Q: The target is a peptidase domain protein from Methanomicrobiaceae: MITCTASAQIIEEKNGYIVRSGYDVEEETGVLSMNSLASSLYSIRQGDINYHSNYVSSGKTLITYDVDWGDSDNDLGLQVVTPDGTYLGYYHDSIDGSTDGRIYLEISNPGDLSSGSWKGRVRGYSVSGTEYYDWEVIAA

The starting minibinder is: GQQLSKEEERYMRVIVRRAYRKAVRRRQAQQGLQVYQIRYDLRGVTAQDALREMRELGFTSPDAFVDAFRYNFSPENAEALKAYLRREAAQ

Modelled complex:
Amino acid sequence: MITCTASAQIIEEKNGYIVRSGYDVEEETGVLSMNSLASSLYSIRQGDINYHSNYVSSGKTLITYDVDWGDSDNDLGLQVVTPDGTYLGYYHDSIDGSTDGRIYLEISNPGDLSSGSWKGRVRGYSVSGTEYYDWEVIAA
Amino acid sequence: GQQLSKEEERYMRVIVRRAYRKAVRRRQAQQGLQVYQIRYDLRGVTAQDALREMRELGFTSPDAFVDAFRYNFSPENAEALKAYLRREAAQ
């Protein structure tokens, strides 16, 4: 059995936050992760902004966002606002050269992440009819 | 009929990709990988890909497969996914 660890590509550094893309953190099968903050399906139409908020307790060093709509014909964007007011994004599924209808981010800080309300805004930049996206947030 | 509207196709694509992702995660975890080490490509994932992962995990029916992941779906999405996968498996 080969164990493989790969580095995510850094796509933004701001106010000490490092934003990486291209990799997943997944839940255990059949059991919600104790680190899971959200796991839901949402709908969005052209020009809408869906507002999400997730509380992150102190002592976390990594937060991940996974926004998956699976349709390269529609363009969704994700903006993350940290508790200390740092605006990250908007990011699109093209951030690593892949237009697969999915935005996956890993956000870290050399120290602990800011505890408090982490806001995620999903915006329908180009949507025909109604699009659906899966929204998963994990803090570890 | 068997035709899905464009919106129904988008809806089904998302829940099929979620099922595929969870199945791959379970299979790789059974192989000893830690959660943060798992990587995969979701581009182009189809219902047949999800069914292949179902079989790799040892499930013989879509219903049993979806029920094994029930915490990852609403009851409505689980039933829609079962129906969709049953139809795809019959091809």
């Amino acid at each position: 059995m080969i164990t493989c660890t790969a580095s995510a590509q850094i796509i933004e550094e701001k106010n000490g936050y490092i934003v990486r893309s291209g990799y997943d953190v997944e839940e255990e099968t059949g059991v919600l992760s104790m680190n899971s903050l959200a796991s839901s399906l949402y709908s969005i139409r052209q020009g809408d902004i869906n507002y999400h908020s997730n509380y992150v307790s102190s002592g976390k060093t990594l937060i991940t966002y996974d926004v998956d709509w699976g349709d390269s014909d529609n363009d969704l964007g994700l903006q993350v606002v940290t508790p200390d007011g740092t605006y990250l994004g908007y990011y699109h599924d093209s951030i690593d050269g892949s237009t697969d209808g999915r935005i996956y981010l890993e956000i870290s800080n050399p120290g602990d992440l800011s505890s408090g309300s982490w806001k995620g805004r999903v915006r329908g930049y180009s949507v025909s009819g109604t699009e659906y996206y899966d929204w998963e947030v994990i803090a570890a | 009929g068997q035709q899905l509207s464009k919106e129904e196709e988008r809806y089904m694509r998302v829940i099929v990709r979620r099922a595929y992702r969870k199945a791959v995660r379970r299979r790789q975890a059974q192989q000893g990988l830690q959660v943060y080490q798992i990587r995969y490509d979701l581009r182009g994932v189809t219902a047949q890909d999800a069914l292949r992962e179902m079989r790799e995990l040892g499930f013989t029916s879509p219903d049993a497969f979806v029920d094994a992941f029930r915490y990852n779906f609403s009851p409505e999405n689980a039933e829609a996914l079962k129906a969709y996968l049953r139809r795809e498996a019959a091809q």

A: All structures and mutation effects here are computed predictions, not measurements.

Q: Binder Arg17 salt-bridges target Asp68 and contacts Gly70 and Asp100; binder Arg18 pairs with target Asp134 and Glu136 and hydrogen-bonds to Ser39. Tell me what Arg17Gln with Arg18Gln does to affinity.

A: It lowers predicted affinity sharply, leaving no reliable pose. Neutral glutamines probably cannot replace the charge pairing with this acidic surface.

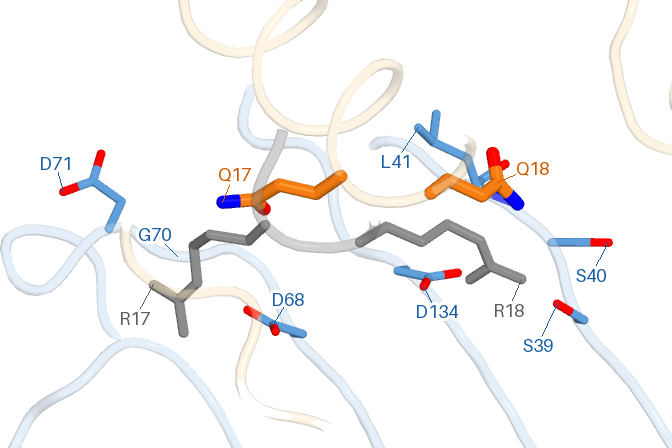
Arg17Gln and Arg18Gln near target Asp68 and Asp134, with old side chains gray, new ones orange and target residues blue. Here and below, any dashes link polar atoms that lie close in one sampled model; the text counts only contacts that most of the models share.

Q: Is Arg17Lys alone, at the salt bridge to target Asp68, worse at binding than the reference, the best design so far?

A: Yes, it is predicted to be far worse, with uncertain placement. Lysine keeps the charge, so arginine's reach and forked hydrogen-bonding tip probably matter.

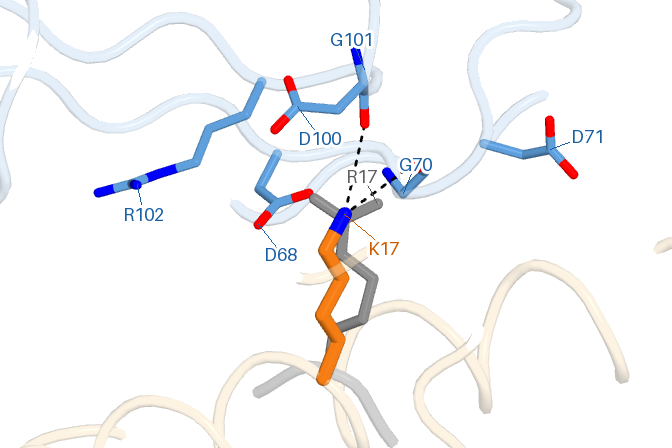
Arg17Lys near target Asp68, Gly70 and Asp100.

Q: Binder loop residue Arg39 rests against target Tyr23 and hydrogen-bonds to Ala6's backbone. Is binding preserved with Arg39Trp?

A: No, predicted binding is greatly reduced, and no dependable pose emerges. The bulky indole may fit poorly here.

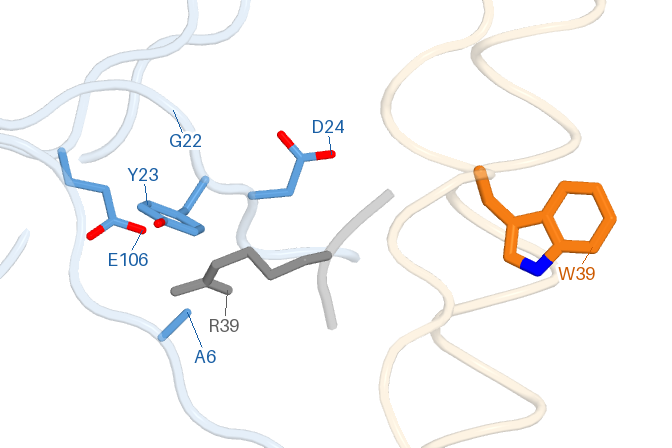
Arg39Trp overlaid on the earlier pose, near target Ala6 and Tyr23.

Q: Binder Arg10 pairs with target Asp71 and bonds to the Ser128 and Thr130 backbones; binder Gln37 grazes target Thr3 through Thr5. Does Arg10His with Gln37Leu leave binding unchanged?

A: No, modelled binding drops steeply, and the docking is unresolved. Shorter, mostly neutral histidine probably cannot maintain that network, though neither mutation is isolated.

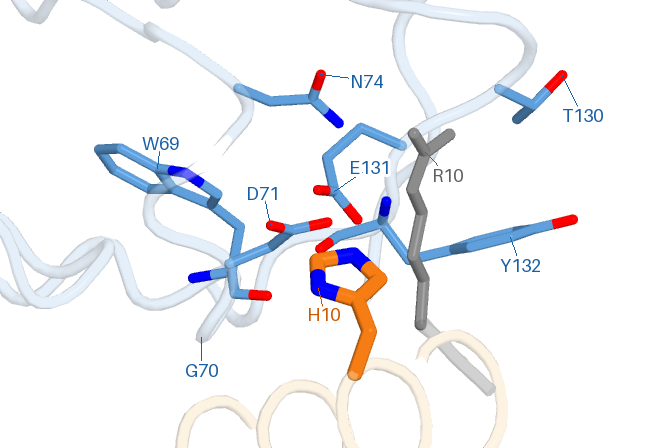
Arg10His overlaid on the earlier pose, near target Asp71 and Thr130.

Q: Binder Val14 nestles against target Leu41, Trp69 and Asp134; binder Arg21 pairs with target Glu26, Asp66, Asp134 and Glu136. Is Val14Ala with Arg21Tyr favourable or unfavourable?

A: Strongly unfavourable in the prediction, with no trustworthy pose. Reduced hydrophobic packing, lost charge pairing or both could be responsible.

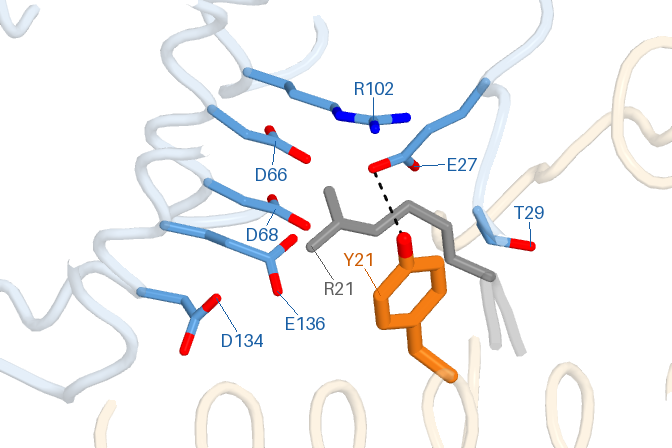
Arg21Tyr near target Asp66, Asp134 and Glu136.

Q: Does Arg18Glu, replacing a partner of target Asp134 and Glu136, make the association less stable?

A: Yes, it is expected to be much less stable. The new contacts are uncertain, but those carboxylates would likely repel glutamate.

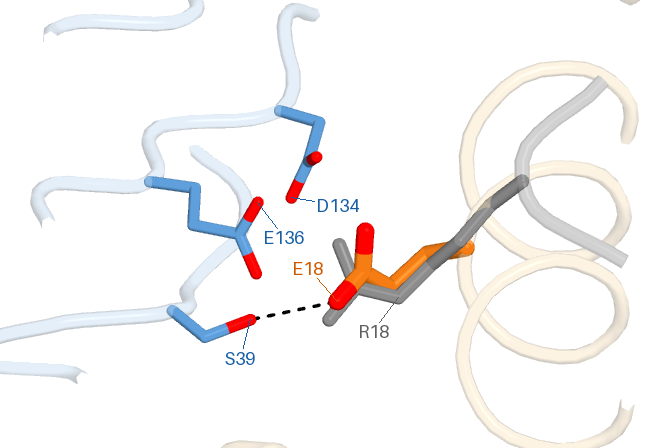
Arg18Glu near target Ser39, Asp134 and Glu136.

Q: Binder Arg17 pairs with target Asp68, while binder Tyr40 brushes target Asp24 and Arg102. What does Arg17His with Tyr40Asn do to affinity?

A: It lowers computed affinity greatly, without a convincing pose. Histidine may fall short of the aspartate, though the loop mutation could contribute.

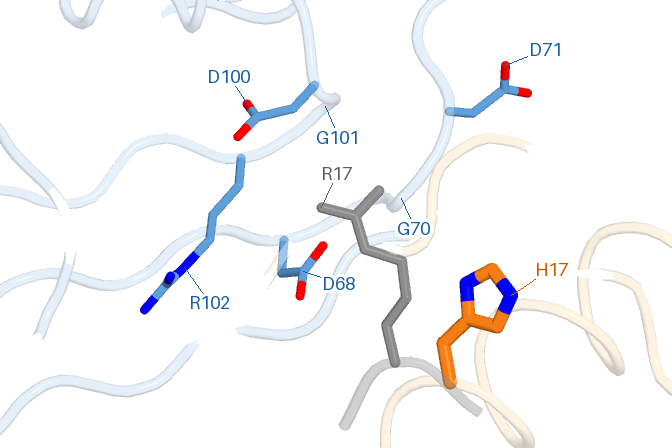
Arg17His near target Asp68 and Gly70.

Q: Arg17Tyr with Arg39Ile replaces the partners of target Asp68 and Tyr23. Is this design worse than the reference?

A: Yes, far worse in the prediction, and its placement is unclear. Losing the salt bridge may suffice, so isoleucine's own effect is unknown.

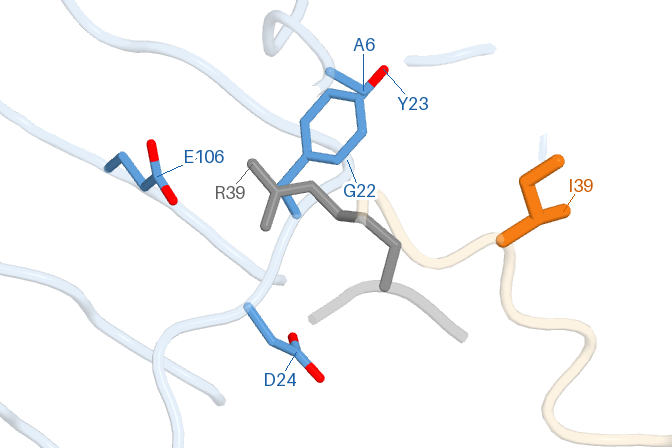
Arg39Ile overlaid on the earlier pose, near target Ala6 and Tyr23.

Q: Arg26, in the binder's first helix, has no consistent target contact. Is binding preserved with Arg26Ser?

A: Preserved and greatly improved, as modelled; this becomes the reference. Serine makes no lasting contact either, but the pose shifts. Binder Arg18 gains a hydrogen bond to target Ser39's backbone, and binder Tyr36 meets target Leu32. Binder Glu7 loses one hydrogen bond to target Thr130, and binder Lys22 its bridge to target Glu136. The benefit appears indirect; local contacts do not explain it.

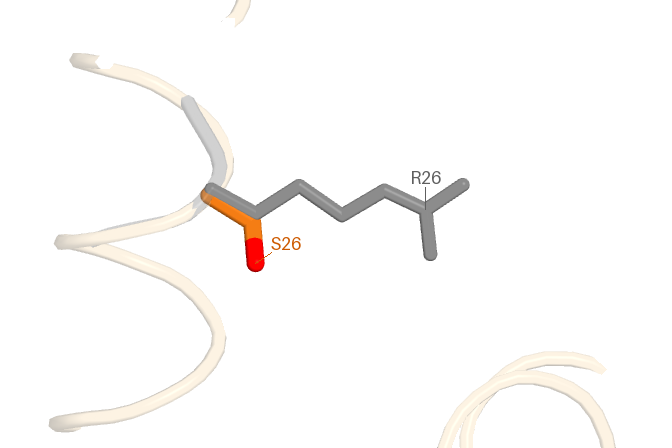
Arg26Ser, with the old binder overlaid on the new pose and no target residue close enough to draw.

Q: Binder Arg18 now contacts target Ser39 through Leu41 and pairs with Asp134; binder Gln37 skims target Tyr23 through Val25. Does Arg18Thr with Gln37Tyr leave binding unchanged?

A: No, predicted binding falls sharply. Threonine hydrogen-bonds to target Asp134, while tyrosine only grazes target Glu26 and Glu28. Losing arginine's salt bridge and reach is the likelier cause.

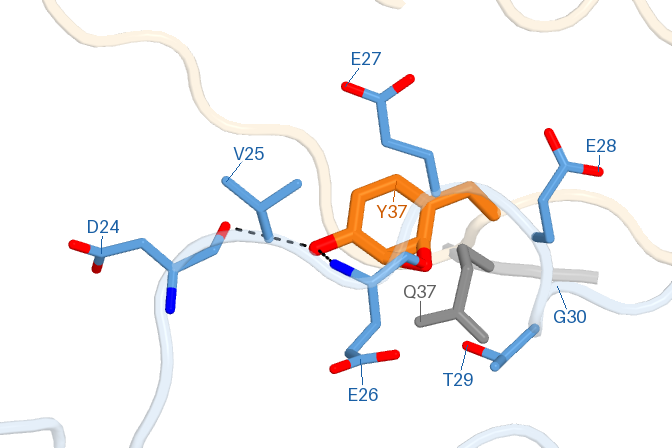
Gln37Tyr near target Glu26 and Glu28.

Q: Binder Arg10 now salt-bridges target Asp71 and Glu131; binder Gln28 has no regular target partner. Is Arg10Lys with Gln28Leu favourable or unfavourable?

A: Unfavourable for predicted binding. Lysine keeps the backbone bonds to target Ser128 and Thr130 and touches Tyr132, but loses both salt bridges, which probably explains the decline. Leucine stays unengaged.

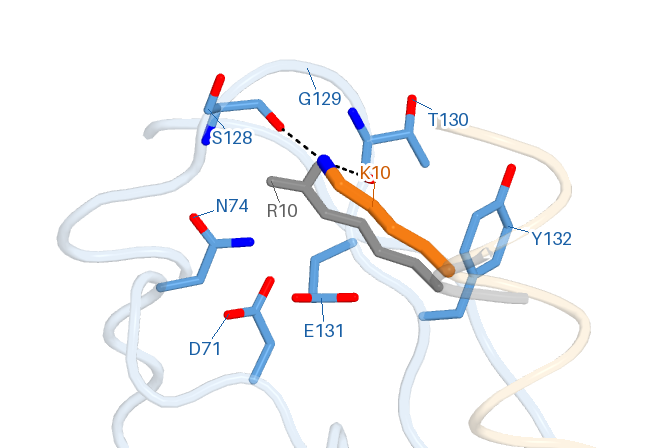
Arg10Lys near target Asp71, Thr130 and Glu131.

Q: Binder Glu7 lies against target Thr130 and hydrogen-bonds to its backbone. Does Glu7Met make the association less stable?

A: Yes, far less stable as computed, with no well-defined pose. Methionine probably cannot replace a carboxylate beside this polar loop.

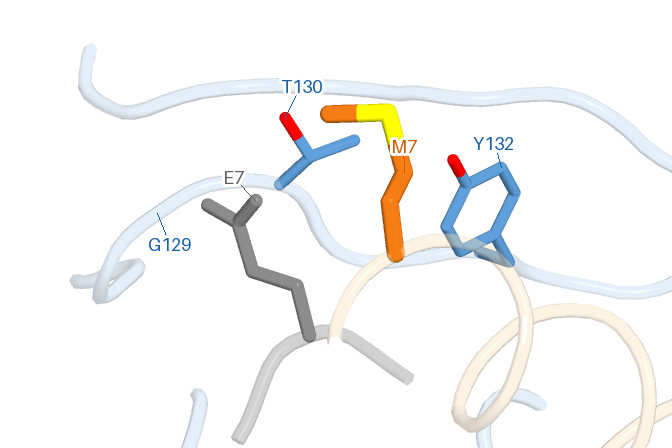
Glu7Met near target Gly129, Thr130 and Tyr132.

Q: Binder Ile38 sits against target Thr64 and Ile138, and binder Asp41 lightly contacts target Arg102. Tell me what Ile38Arg with Asp41Asn does to affinity.

A: It lowers expected affinity severely, leaving the arrangement uncertain. Putting charge into a packing site may hurt, as may removing an acid near the target's arginine.

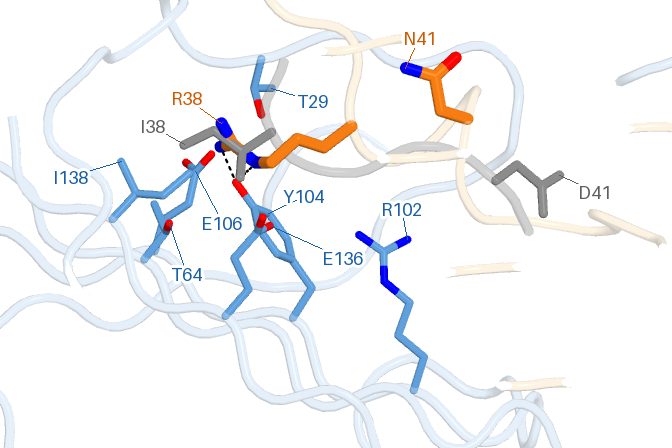
Ile38Arg and Asp41Asn near target Thr64, Arg102 and Ile138.

Q: Is Arg10Pro, replacing the partner of target Asp71 and Glu131, worse at binding than the reference?

A: Yes, it is predicted to be much worse. Proline merely brushes target Glu131 and Tyr132, although binder Arg13 picks up the bridge to Glu131. Besides removing arginine's bonds, proline may distort the helix.

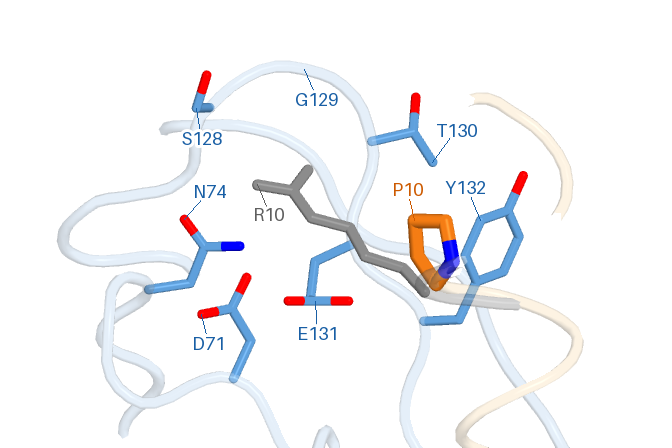
Arg10Pro near target Asp71, Glu131 and Tyr132.

Q: Is binding preserved with Arg17Gly, at the salt bridge to target Asp68?

A: No, computed binding is heavily reduced, with no clear docking. Glycine offers the aspartate no side chain and may loosen the helix.

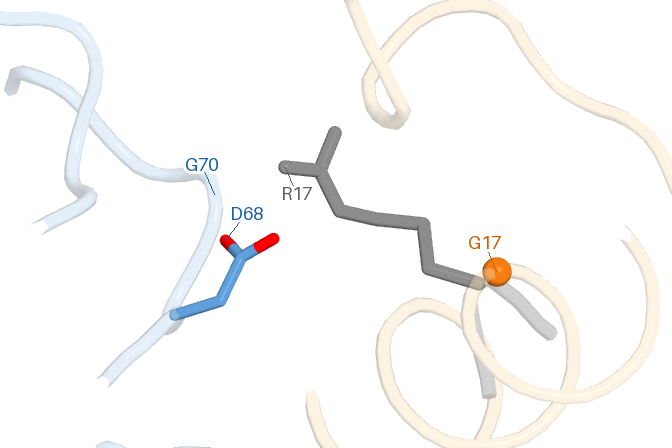
Arg17Gly near target Asp68 and Gly70.

Q: Binder Tyr11 and Ile15 lean on target Tyr132 and Leu41, respectively. Does Tyr11Arg with Ile15Leu leave binding unchanged?

A: No, predicted binding goes up, and both mutations join the reference. Each keeps its partner, while binder Lys22 gains a hydrogen bond to target Ser39 and binder Tyr36 leaves target Leu32. Arginine may suit the acidic surroundings and leucine the helix, but their contributions cannot be separated.

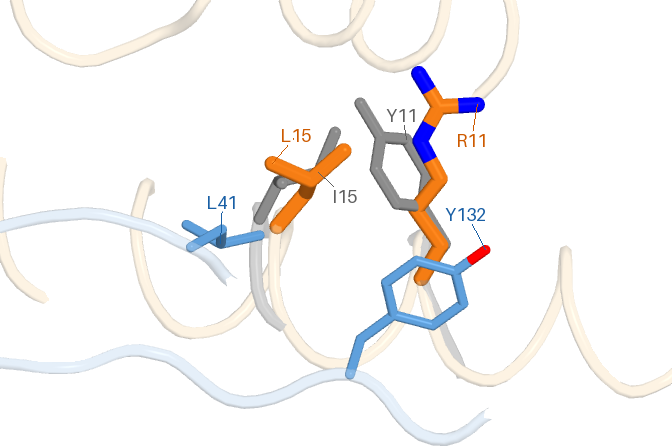
Tyr11Arg and Ile15Leu near target Tyr132 and Leu41.

Q: Binder Glu7 touches target Thr130; binder Arg39 now contacts target Gly22, Tyr23 and Tyr104, close to Arg102. Is Glu7Arg with Arg39Pro favourable or unfavourable?

A: Highly unfavourable as modelled, with no reliable placement. Either the charge reversal or proline's constraint on the loop could be responsible.

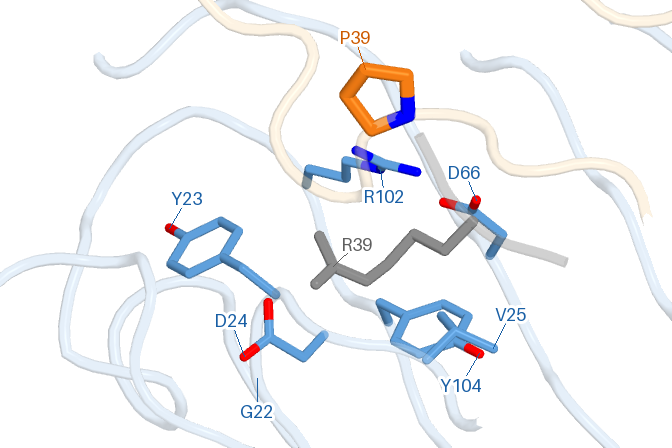
Arg39Pro overlaid on the earlier pose, near target Tyr23 and Tyr104.

Q: Binder Lys22 hydrogen-bonds to target Ser39, and binder Arg39 sits by target Tyr23, Tyr104 and Arg102. Does Lys22Leu with Arg39His make the association less stable?

A: No, it is predicted to be more stable, and this becomes the reference. Leucine meets target Leu37, while histidine rests against both tyrosines and Arg102. The pose shifts: binder Arg18 trades target Ser39 for Leu37 and Ala38, and binder Ser74 bonds to target Ser39's backbone. Added hydrophobic contact and reduced charge repulsion may both help.

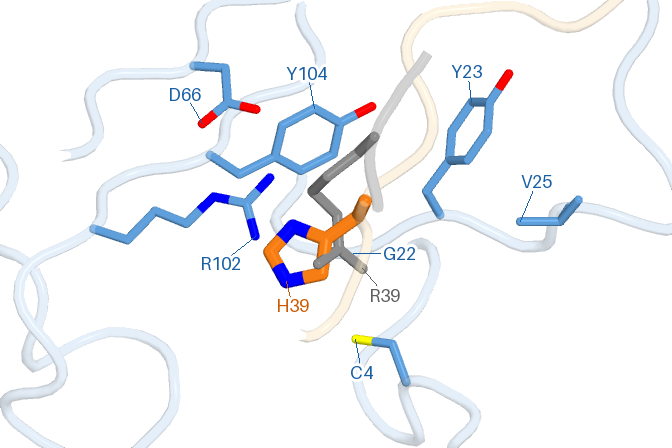
Arg39His near target Tyr23, Arg102 and Tyr104.

Q: Binder Glu7 and Gln37 touch target Thr130 and Ile138, respectively. What does Glu7Asp with Gln37His do to affinity?

A: It leaves predicted affinity about the same, so the reference stays. Aspartate hydrogen-bonds to target Thr130, histidine meets target Glu26, and binder Arg18 returns to target Ser39 as binder Ser74 lets go. Gains and losses may cancel.

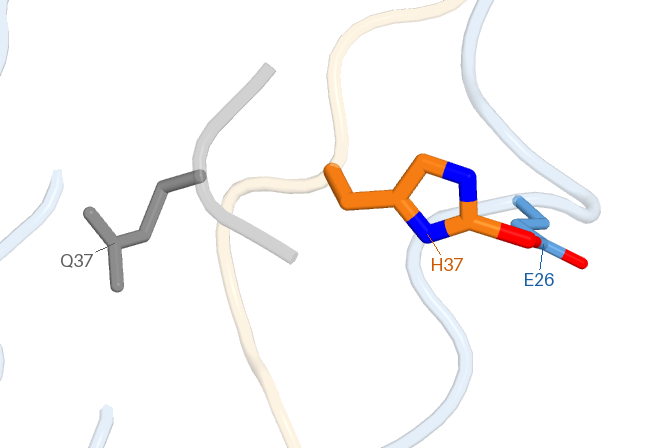
Gln37His near target Glu26, with the old binder overlaid on the new pose.

Q: Which design ranks highest overall?

A: The one carrying Tyr11Arg, Ile15Leu, Lys22Leu, Arg26Ser and Arg39His, predicted to bind far better than the start: GQQLSKEEERRMRVLVRRAYRLAVRSRQAQQGLQVYQIHYDLRGVTAQDALREMRELGFTSPDAFVDAFRYNFSPENAEALKAYLRREAAQ

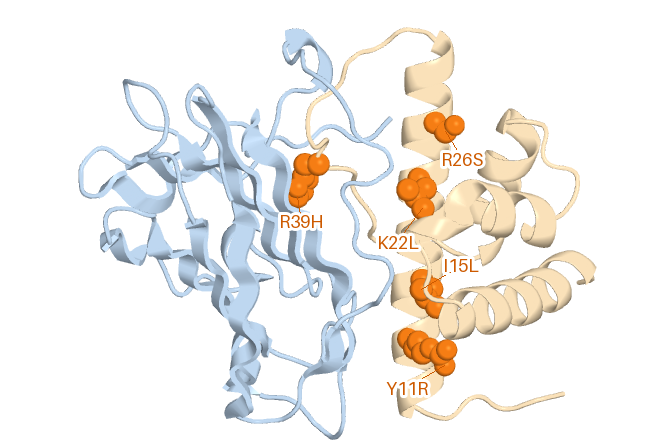
The final complex, with the target pale blue, the binder pale orange and side chains that differ from the start as orange spheres.

Q: What does this target want from a binder?

A: The predictions favour a helix presenting arginines to the target's acids: binder Arg10 and Arg13 to Asp71, Arg17 to Asp68, Arg18 and Arg21 to Asp134, and Arg25 to Glu136. Single mutations support positions 10, 17 and 18 most directly. Alongside, they favour hydrophobic binder residues at 14 and 15 against target Leu41 and at 22 against target Leu37, plus histidine at 39 by target Tyr23, though that evidence comes from paired mutations. Binder position 7 suits an acid beside target Thr130, and 26 suits serine over arginine despite lacking steady contact.

They disfavour shortening, neutralising or reversing the central arginines, and even lysine is a poor substitute at 17. Proline or glycine in their place, methionine at 7 and tryptophan at 39 are likewise best avoided.